# Side-chain swaps in a minibinder against a Penaeus DUF7153 protein

The starting design was a 65-residue minibinder that lay against a DUF7153 domain-containing protein from Penaeus, using its second and third helices and the acidic loop between them. All structures and binding effects here were model predictions, and experiments might show otherwise.

Target sequence (possibly one domain of the protein): MDKDRQKVVATWIGRMEGVNHKNVKKAQKDLTKEVKSIVPSAGTLYGICENFDTYQHGGLFPLLHLSEDSGVVNKLLNTDSFLDSDVLGPGNMVDQGVFEEVACITPQIEGSGTTNSVIAVSAFKSIETSPNAKLIKEWKQWTGARAFLQDIVMAGLECTKIRFLVRVAPTEEPEGFYYMLTTEVPIREPSDEGLFVDTLQRFRVERWFGYNTIYRKIG

Starting binder: VREERRRKIERFFERLERADDLSDEELNDYFDDFIEDFFDDDDDDDDFAFYLELMQAFIKRRRRR

Computed backbone of the complex, before any changes:
């Protein structure tokens, strides 16, 4: 593990029963009221924007908080003070971990920034208790990153950032996500979000491995 | 070295620019074939980023036509 690599605290917030296109908006609204008391102020809160796909895969996490703040990262690594899964009470769930960025691909494109970006997140569990060096080395293939990126580009969208991240704490969390692929796409036209959702929907039909969803910034 | 690999990527897209009447399906096949032949699990991320930059630019130009 390289000490110079970026670390990210990821906090998935959702409901035990999951959400679908009919209730995702209400779940986001209700959970957002409570989540600010449990997530760090440093970071970005994301809300799920993929209403129709959550039905097929049980969209458990309408909210995702990501923080790259070194103070937040170091506090968790040094104190082991991760949120309990039931911190929001019965029926709700939280999964929090520190992830290390193993790879970051940033194609050179015109200054698109992240203010109008949507992020696709592919999160994967592992049955192993330690990092798998082969999976880390071969991440582009088994995550489907190359095929997904080609589909994005063929739809007329641009990808500005792809990241592959591996959980480094807590190390013994067998029910949590262990690998994360993030794909950032700027929304330049009103139709772009719909195209990105459609692209992920096609990708999920062909690959039902992992938890795949699309988030937009909400706070 | 790295320059030689990037020139191979550039030449791939130059050949696609000269091709006429490629369908989206045909383009996908060409992209699939190139990735399979050119990239492996040990790929330099910078080379793949360069490939993605060129692919994005190519598709943008195609959509303008």
């Amino acid at each position: 593990m390289d000490k110079d690599r970026q670390k990210v605290v990821a906090t998935w917030i959702g409901r035990m029963e999951g959400v679908n296109h009919k209730n995702v908006k209400k779940a986001q609204k209700d959970l957002t009221k409570e989540v600010k008391s449990i997530v760090p102020s440093a970071g970005t809160l994301y809300g799920i924007c993929e209403n129709f796909d959550t039905y097929q895969h049980g969209g458990l996490f309408p909210l995702l908080h990501l923080s790259e703040d070194s103070g937040v990262v170091n506090k968790l690594l040094n104190t082991d003070s991760f949120l309990d899964s039931d911190v929001l009470g019965p029926g709700n769930m939280v999964d929090q971990g520190v992830f290390e960025e193993v790879a970051c691909i940033t194609p050179q494109i015109e200054g698109s920034g992240t203010t109008n970006s949507v992020i696709a997140v592919s999160a994967f569990k592992s049955i192993e208790t330690s990092p798998n060096a082969k999976l880390i080395k071969e991440w582009k293939q088994w995550t489907g990153a190359r095929a997904f990126l080609q589909d994005i580009v063929m739809a007329g969208l641009e990808c500005t950032k792809i990241r592959f991240l591996v959980r480094v704490a807590p190390t013994e969390e067998p029910e949590g996500f262990y690998y994360m692929l993030t794909t950032e796409v700027p929304i330049r036209e009103p139709s772009d979000e719909g195209l990105f959702v459609d692209t992920l929907q096609r990708f999920r039909v062909e690959r039902w491995f992992g938890y795949n969803t699309i988030y937009r910034k909400i706070g | 070295v790295r320059e030689e690999r990037r020139r191979k990527i550039e030449r791939f897209f130059e050949r696609l620019e000269r091709a006429d009447d490629l369908s989206d399906e045909e383009l996908n096949d060409y992209f699939d074939d190139f990735i399979e032949d050119f990239f492996d699990d040990d790929d330099d991320d910078d080379d793949f980023a360069f490939y993605l930059e060129l692919m994005q630019a190519f598709i943008k130009r195609r959509r303008r036509r």

Below, residues numbered above 100 are the target's and the rest are the binder's. Helix 2 met target Q150 and M154, the loop faced K137, E138 and R146, and helix 3 ran from I105 and P107 past L149 and V153 to E158. Each mutant was compared with the template, meaning the best design up to that point.

## F48->W + L52->I

In helix 3, F48 rested against target R146 and L149, and L52 against P107. The predicted effect of these swaps on affinity was beneficial, and the mutant became the template.

W48 kept both partners and added I105, W139, K140, A145 and I162, while I52 touched L149 as well as P107. The larger ring and the branched side chain probably filled this mostly nonpolar patch better, though neither swap was tried alone.

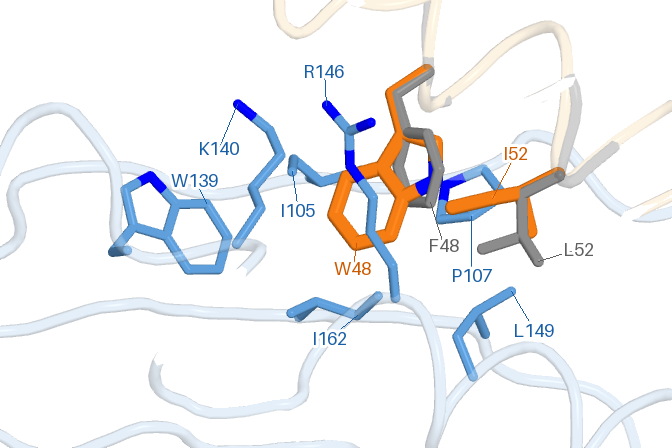
F48->W + L52->I near I105, P107, W139 and L149, with old side chains gray, new ones orange and target residues blue. In every panel, a dashed line is a polar contact in that particular model; the text follows the consensus of the predictions, so the two can differ.

## A49->L + I59->M

Also in helix 3, A49 only grazed target I105 and P107, while I59 sat on V153 and M154. Relative to the template, the pair was predicted to favor complex formation, and both swaps were carried forward.

L49 now lay properly against I105 and P107, and M59 kept the same partners as isoleucine. Extra nonpolar burial at 49 was a plausible reason, but the credit could not be divided. The gain came despite the loss of the D43–R146 and K60–E158 salt bridges.

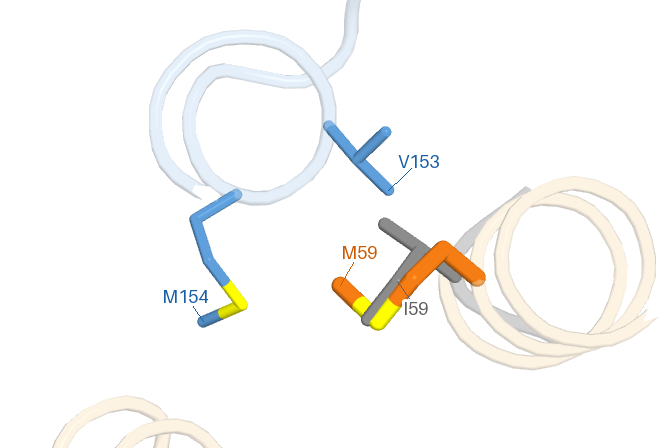
I59->M beside target V153 and M154.

## W48->R + K60->W

W48 filled the pocket around target I105, W139 and L149, while K60 in helix 3 sat near the like-charged R188. Compared with the template, this mutant showed a large loss of predicted affinity.

No reliable binding mode emerged. Arginine would have brought a positive charge into a greasy pocket flanked by K140 and R146, a likely problem, although W60 may have contributed.

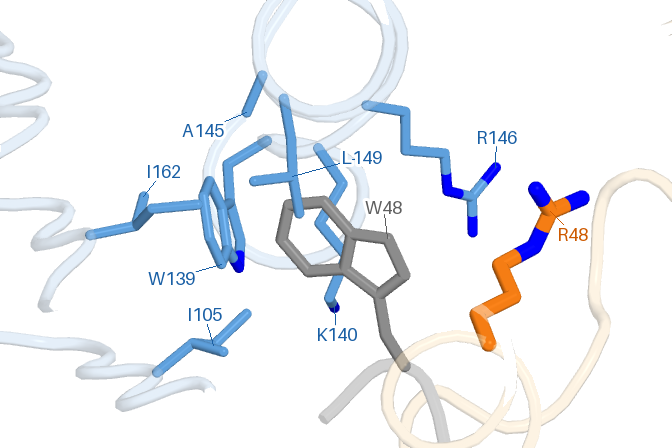
W48->R among target I105, W139, K140, R146 and L149.

## M59->D + K60->N

M59 covered target V153 and M154, next to K60 and its neighbor on the target, R188. Of the two designs, the template was predicted to be the far better binder.

The mutant could not be placed with confidence. Covering two hydrophobic residues with a carboxylate was probably costly, and both aspartate and asparagine tend to weaken helices.

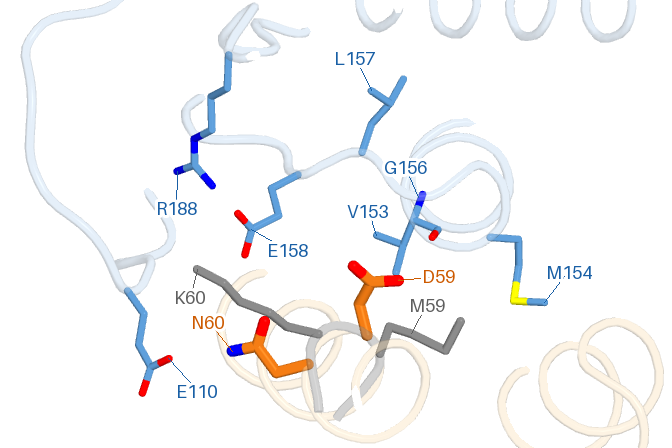
M59->D + K60->N laid onto the template's pose, near target V153, M154, E158 and R188.

## W48->Y + E53->S

Along with the pocket residue W48, this mutant changed E53 in helix 3, which touched target P107 and hydrogen-bonded to the Q108 backbone. The computed effect on affinity was detrimental.

Y48 reached only I105, K140 and R146, and S53 lost the hydrogen bond and hardly met the target. A less completely filled pocket and a side chain too short for Q108 could each have mattered.

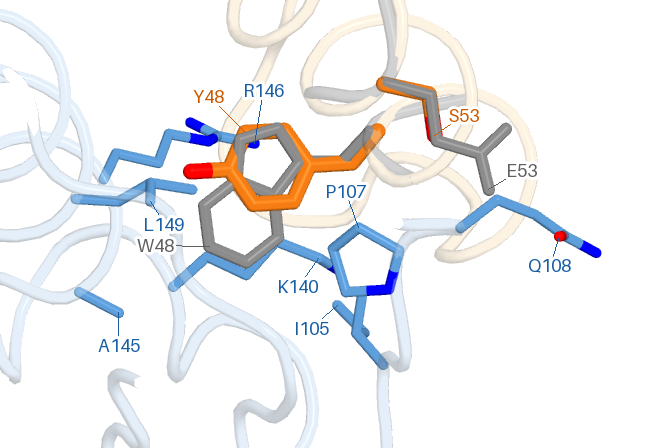
W48->Y + E53->S near target I105, P107, Q108, K140 and R146.

## D41->N + Q56->F

Loop residue D41 lay against target E138 despite their matching charges. Q56 in helix 3 touched V153 and E158 and hydrogen-bonded to the C159 backbone. Relative to the template, the swaps were predicted to disfavor complex formation.

N41 touched E138 and Q141. F56 gained P107 and I109 but could not make the hydrogen bond, and M59 came off M154. The extra nonpolar contact apparently did not repay those losses.

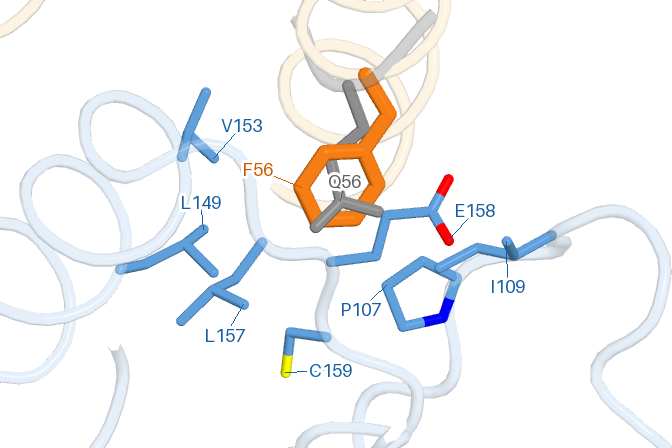
Q56->F near target P107, I109, V153, E158 and C159.

## E53->M + Q56->S

E53 and Q56 were hydrogen-bonded to the target backbone at Q108 and C159, respectively. Modelled affinity fell sharply compared with the template.

There was no trustworthy complex to inspect. Methionine is a poor hydrogen-bond partner and serine was probably too short, so helix 3 may have lost both anchors at once.

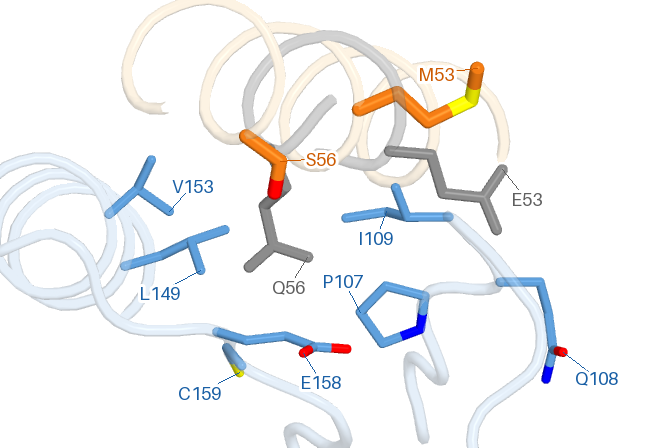
Q56->S + E53->M near target P107, Q108, V153 and C159.

## D41->E + E53->D

D41 faced target E138, and E53 met P107 and the Q108 backbone. Neither mutant nor template was predicted to be the better binder, so the template stayed.

E41 touched E138 and Q141. D53 left P107 but kept the Q108 hydrogen bond, suggesting that this bond mattered more than side-chain length. New K60–E158 and R64–E110 salt bridges brought no net gain.

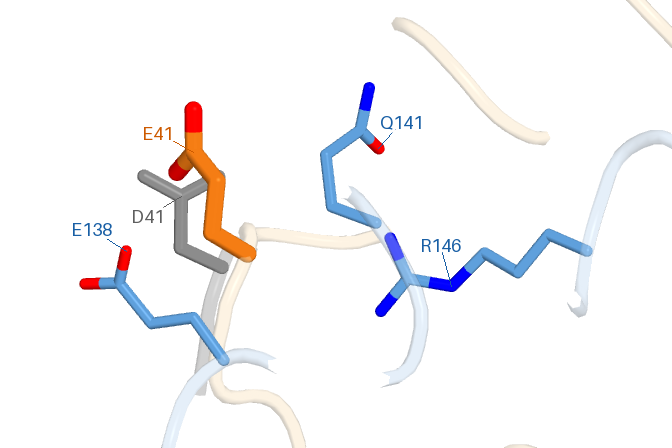
D41->E near target E138, Q141 and R146.

## L49->D + Q56->K

L49 covered target I105 and P107, while Q56 bonded to the C159 backbone. The expected effect on affinity was strongly detrimental.

The predicted placement was unreliable. Aspartate would have put a charge on a nonpolar patch, and lysine, though close to the acidic E158, could not reproduce glutamine's ability to both donate and accept hydrogen bonds. Either might explain the result.

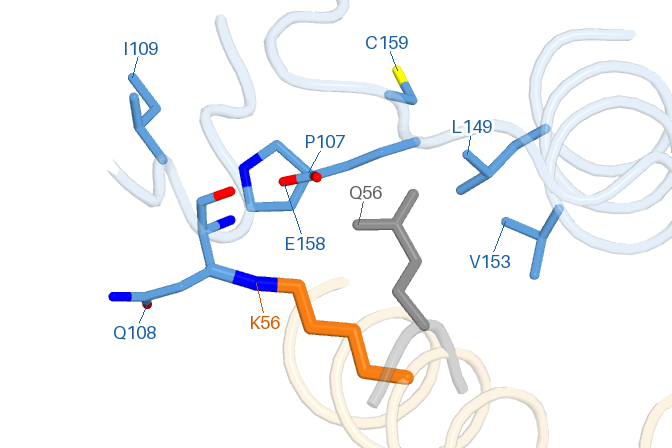
Q56->K near target P107, V153, E158 and C159.

## D42->Y + D44->E

In the loop, D42 formed a salt bridge with target K137, and D44 just brushed K140. Relative to the template, the pair was predicted to strongly disfavor complex formation.

Y42 gave up K137 and made a backbone hydrogen bond to R146, E44 remained marginal, and binder F39 left R146. Losing the charge pair and rearranging the loop seemed the likeliest causes.

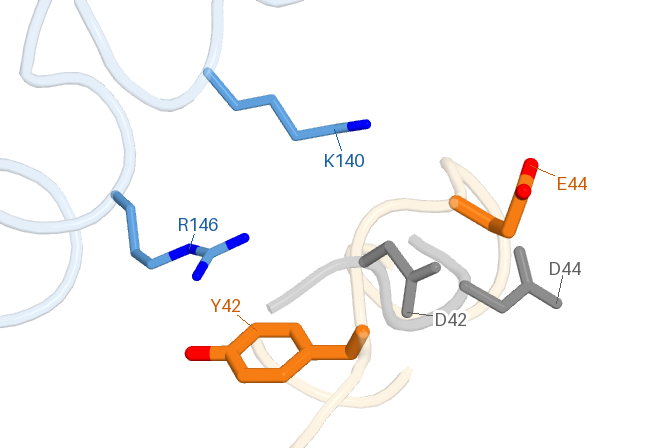
D42->Y + D44->E near target K140 and R146, with the template laid onto the new pose.

## F31->S + D41->R

F31 in helix 2 lay across target Q150 and M154, and D41 sat by E138. This mutant showed a large drop in computed affinity from the template.

S31 scarcely reached Q150, and binder N28 and D32 lost their hydrogen bonds to it. R41 found no lasting partner, despite being opposite in charge to E138. The phenylalanine may have been holding helix 2 in position.

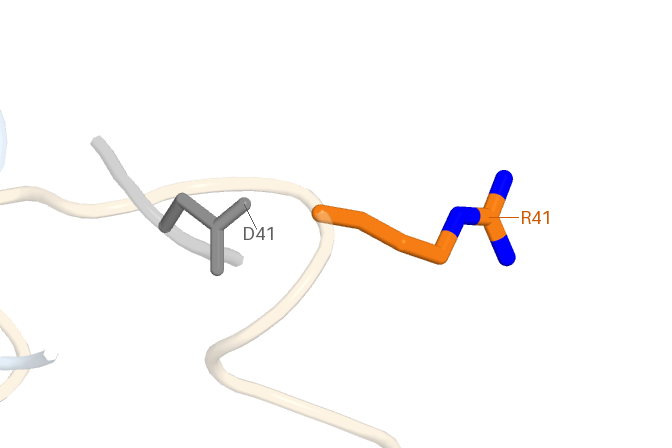
D41->R with the template laid onto the new pose, and no target residue close enough to be drawn.

## F31->I + W48->L

These swaps replaced two aromatics, F31 on target Q150 and M154, and W48 in the pocket. Of the two designs, the template was expected to bind far better.

I31 kept only Q150, and L48 kept only I105, K140 and R146. Hydrophobicity alone seemed insufficient, with the reach of a broad ring probably needed at one or both sites.

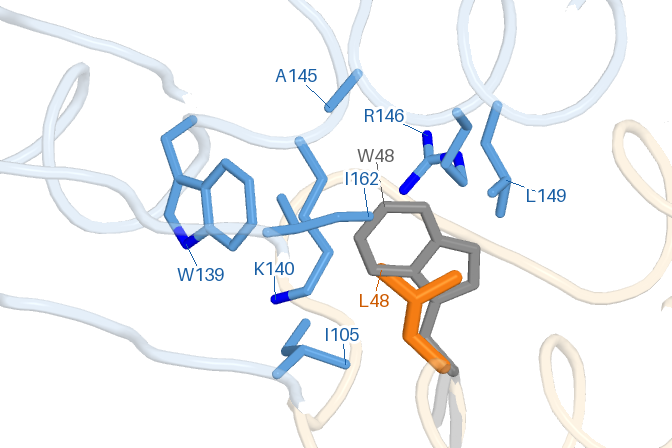
W48->L among target I105, W139, K140, R146 and L149.

## D45->W + W48->D

D45, early in helix 3, touched target I105 and formed a salt bridge with K140, one turn from W48 in its pocket. The predicted effect on affinity was severely detrimental.

No dependable complex was obtained. Exchanging the two residues preserved the composition, but probably broke the salt bridge and left a small charged group facing the pocket's nonpolar floor.

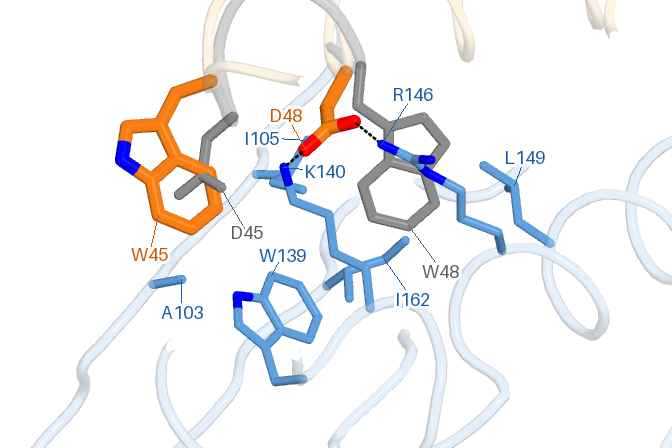
W48->D + D45->W near target I105, W139, K140 and L149.

## L49->Y + Q56->M

L49 sat on target I105 and P107, and Q56 lay by V153 and E158, bonded to C159. Relative to the template, these swaps were predicted to weigh heavily against complex formation.

The binder's position was left uncertain. Tyrosine may have been too bulky at 49, while methionine resembled glutamine in size but lacked its amide.

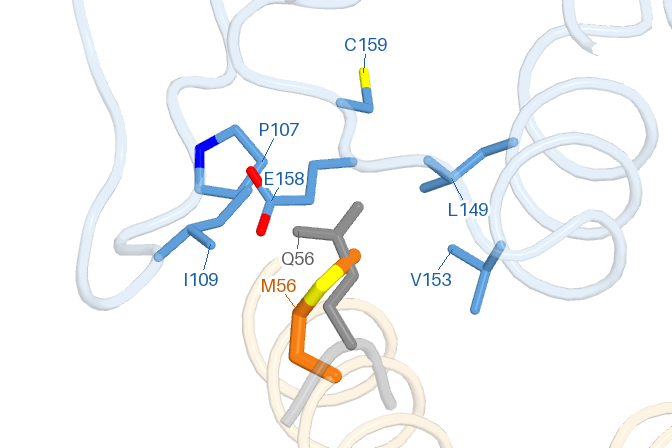
Q56->M near target P107, I109, V153 and C159.

## D41->K + E53->N

D41 bordered target E138, and E53 touched P107 and bonded to Q108. Compared with the template, the mutant showed essentially no change in predicted affinity and was not adopted.

K41 touched E138 and Q141, and N53 preserved the Q108 backbone bond. Charge therefore seemed to matter little at either position, which also pointed to Q56->F and F31->S as the costly swaps in the earlier pairs involving position 41.

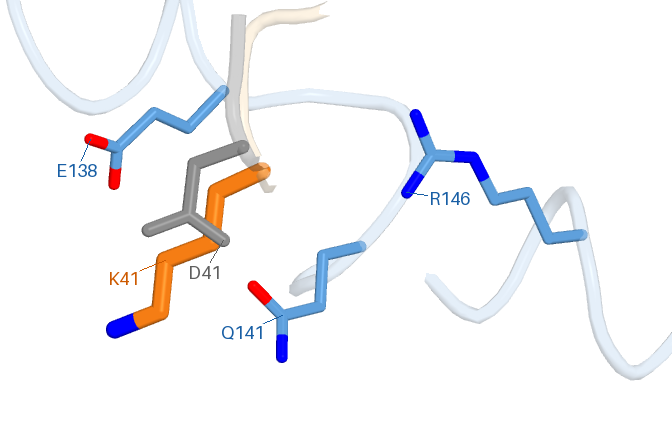
D41->K near target E138, Q141 and R146.

## K60->T + R64->E

Near the end of helix 3, K60 sat close to target R188, and R64 had no consistent partner. Neither design was predicted to bind better, and the template was kept.

T60 hydrogen-bonded to E158, and E64 stayed free of the target. This end of the helix appeared tolerant, making positions 48 and 59 the likelier causes of the earlier losses that involved K60.

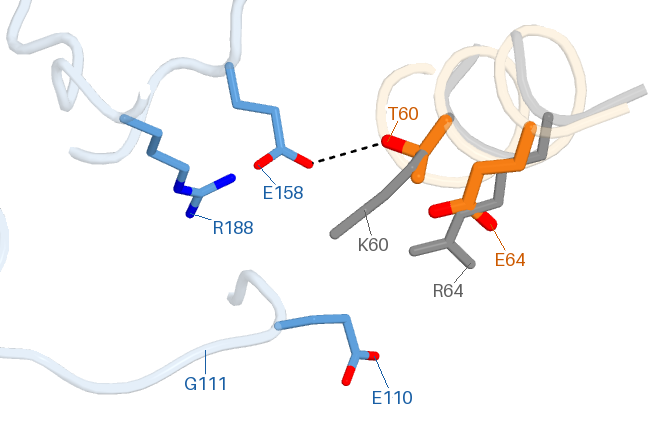
K60->T + R64->E near target E110, E158 and R188.

## D40->A + W48->F

Loop residue D40 made a backbone hydrogen bond to target R146, and W48 occupied the pocket. No appreciable effect on affinity was expected, so the template stood.

A40 lost steady contact, but binder D43 formed salt bridges with K140 and R146. F48 touched I105, K140, R146 and L149, the last of which tyrosine and leucine had both missed. Phenylalanine may have been adequate, or the loop may have compensated, so the first mutant's gain could not be assigned to tryptophan alone.

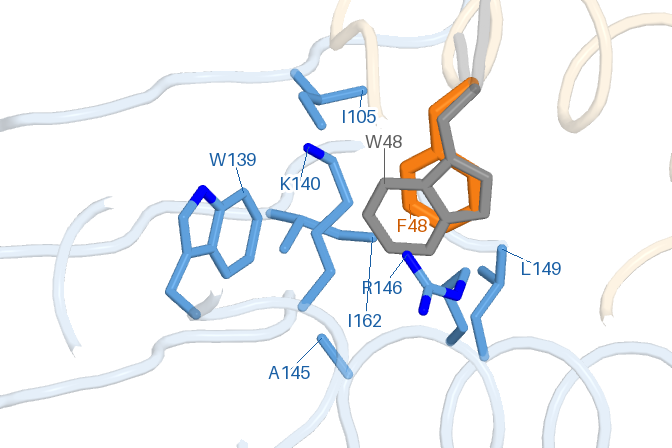
W48->F among target I105, W139, K140, R146 and L149.

## The best design and what the target wants

The best design overall carried F48->W + A49->L + L52->I + I59->M. It was predicted to bind better than the starting design, with a confidently modelled interface.

Final binder: VREERRRKIERFFERLERADDLSDEELNDYFDDFIEDFFDDDDDDDDWLFYIELMQAFMKRRRRR

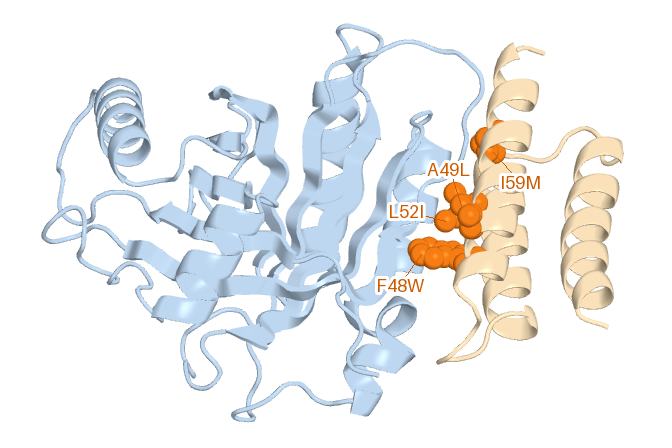
The whole final complex, with the target pale blue, the binder pale orange and the side chains that differ from the start as orange spheres.

Since every swap came in a pair, preferences at single positions remained inferences. The predictions favored a nonpolar face on binder helix 3: tryptophan or perhaps phenylalanine at 48, reaching target L149; leucine at 49 and isoleucine at 52, over I105, P107 and L149; and methionine at 59, over V153 and M154. On helix 2, they favored keeping F31 against Q150 and M154.

Around that core, the predictions favored glutamine at 56 for the C159 backbone, a side chain at 53 that could bond to the Q108 backbone (E, D or N), and aspartates at 42 and 45 opposite K137 and K140. Positions 40, 41, 60 and 64 looked more forgiving. The changes to avoid were charges at 48, 49 or 59, smaller side chains at 31, leucine or tyrosine at 48, tyrosine at 49, and trading the Q56 hydrogen bond for more hydrophobic contact.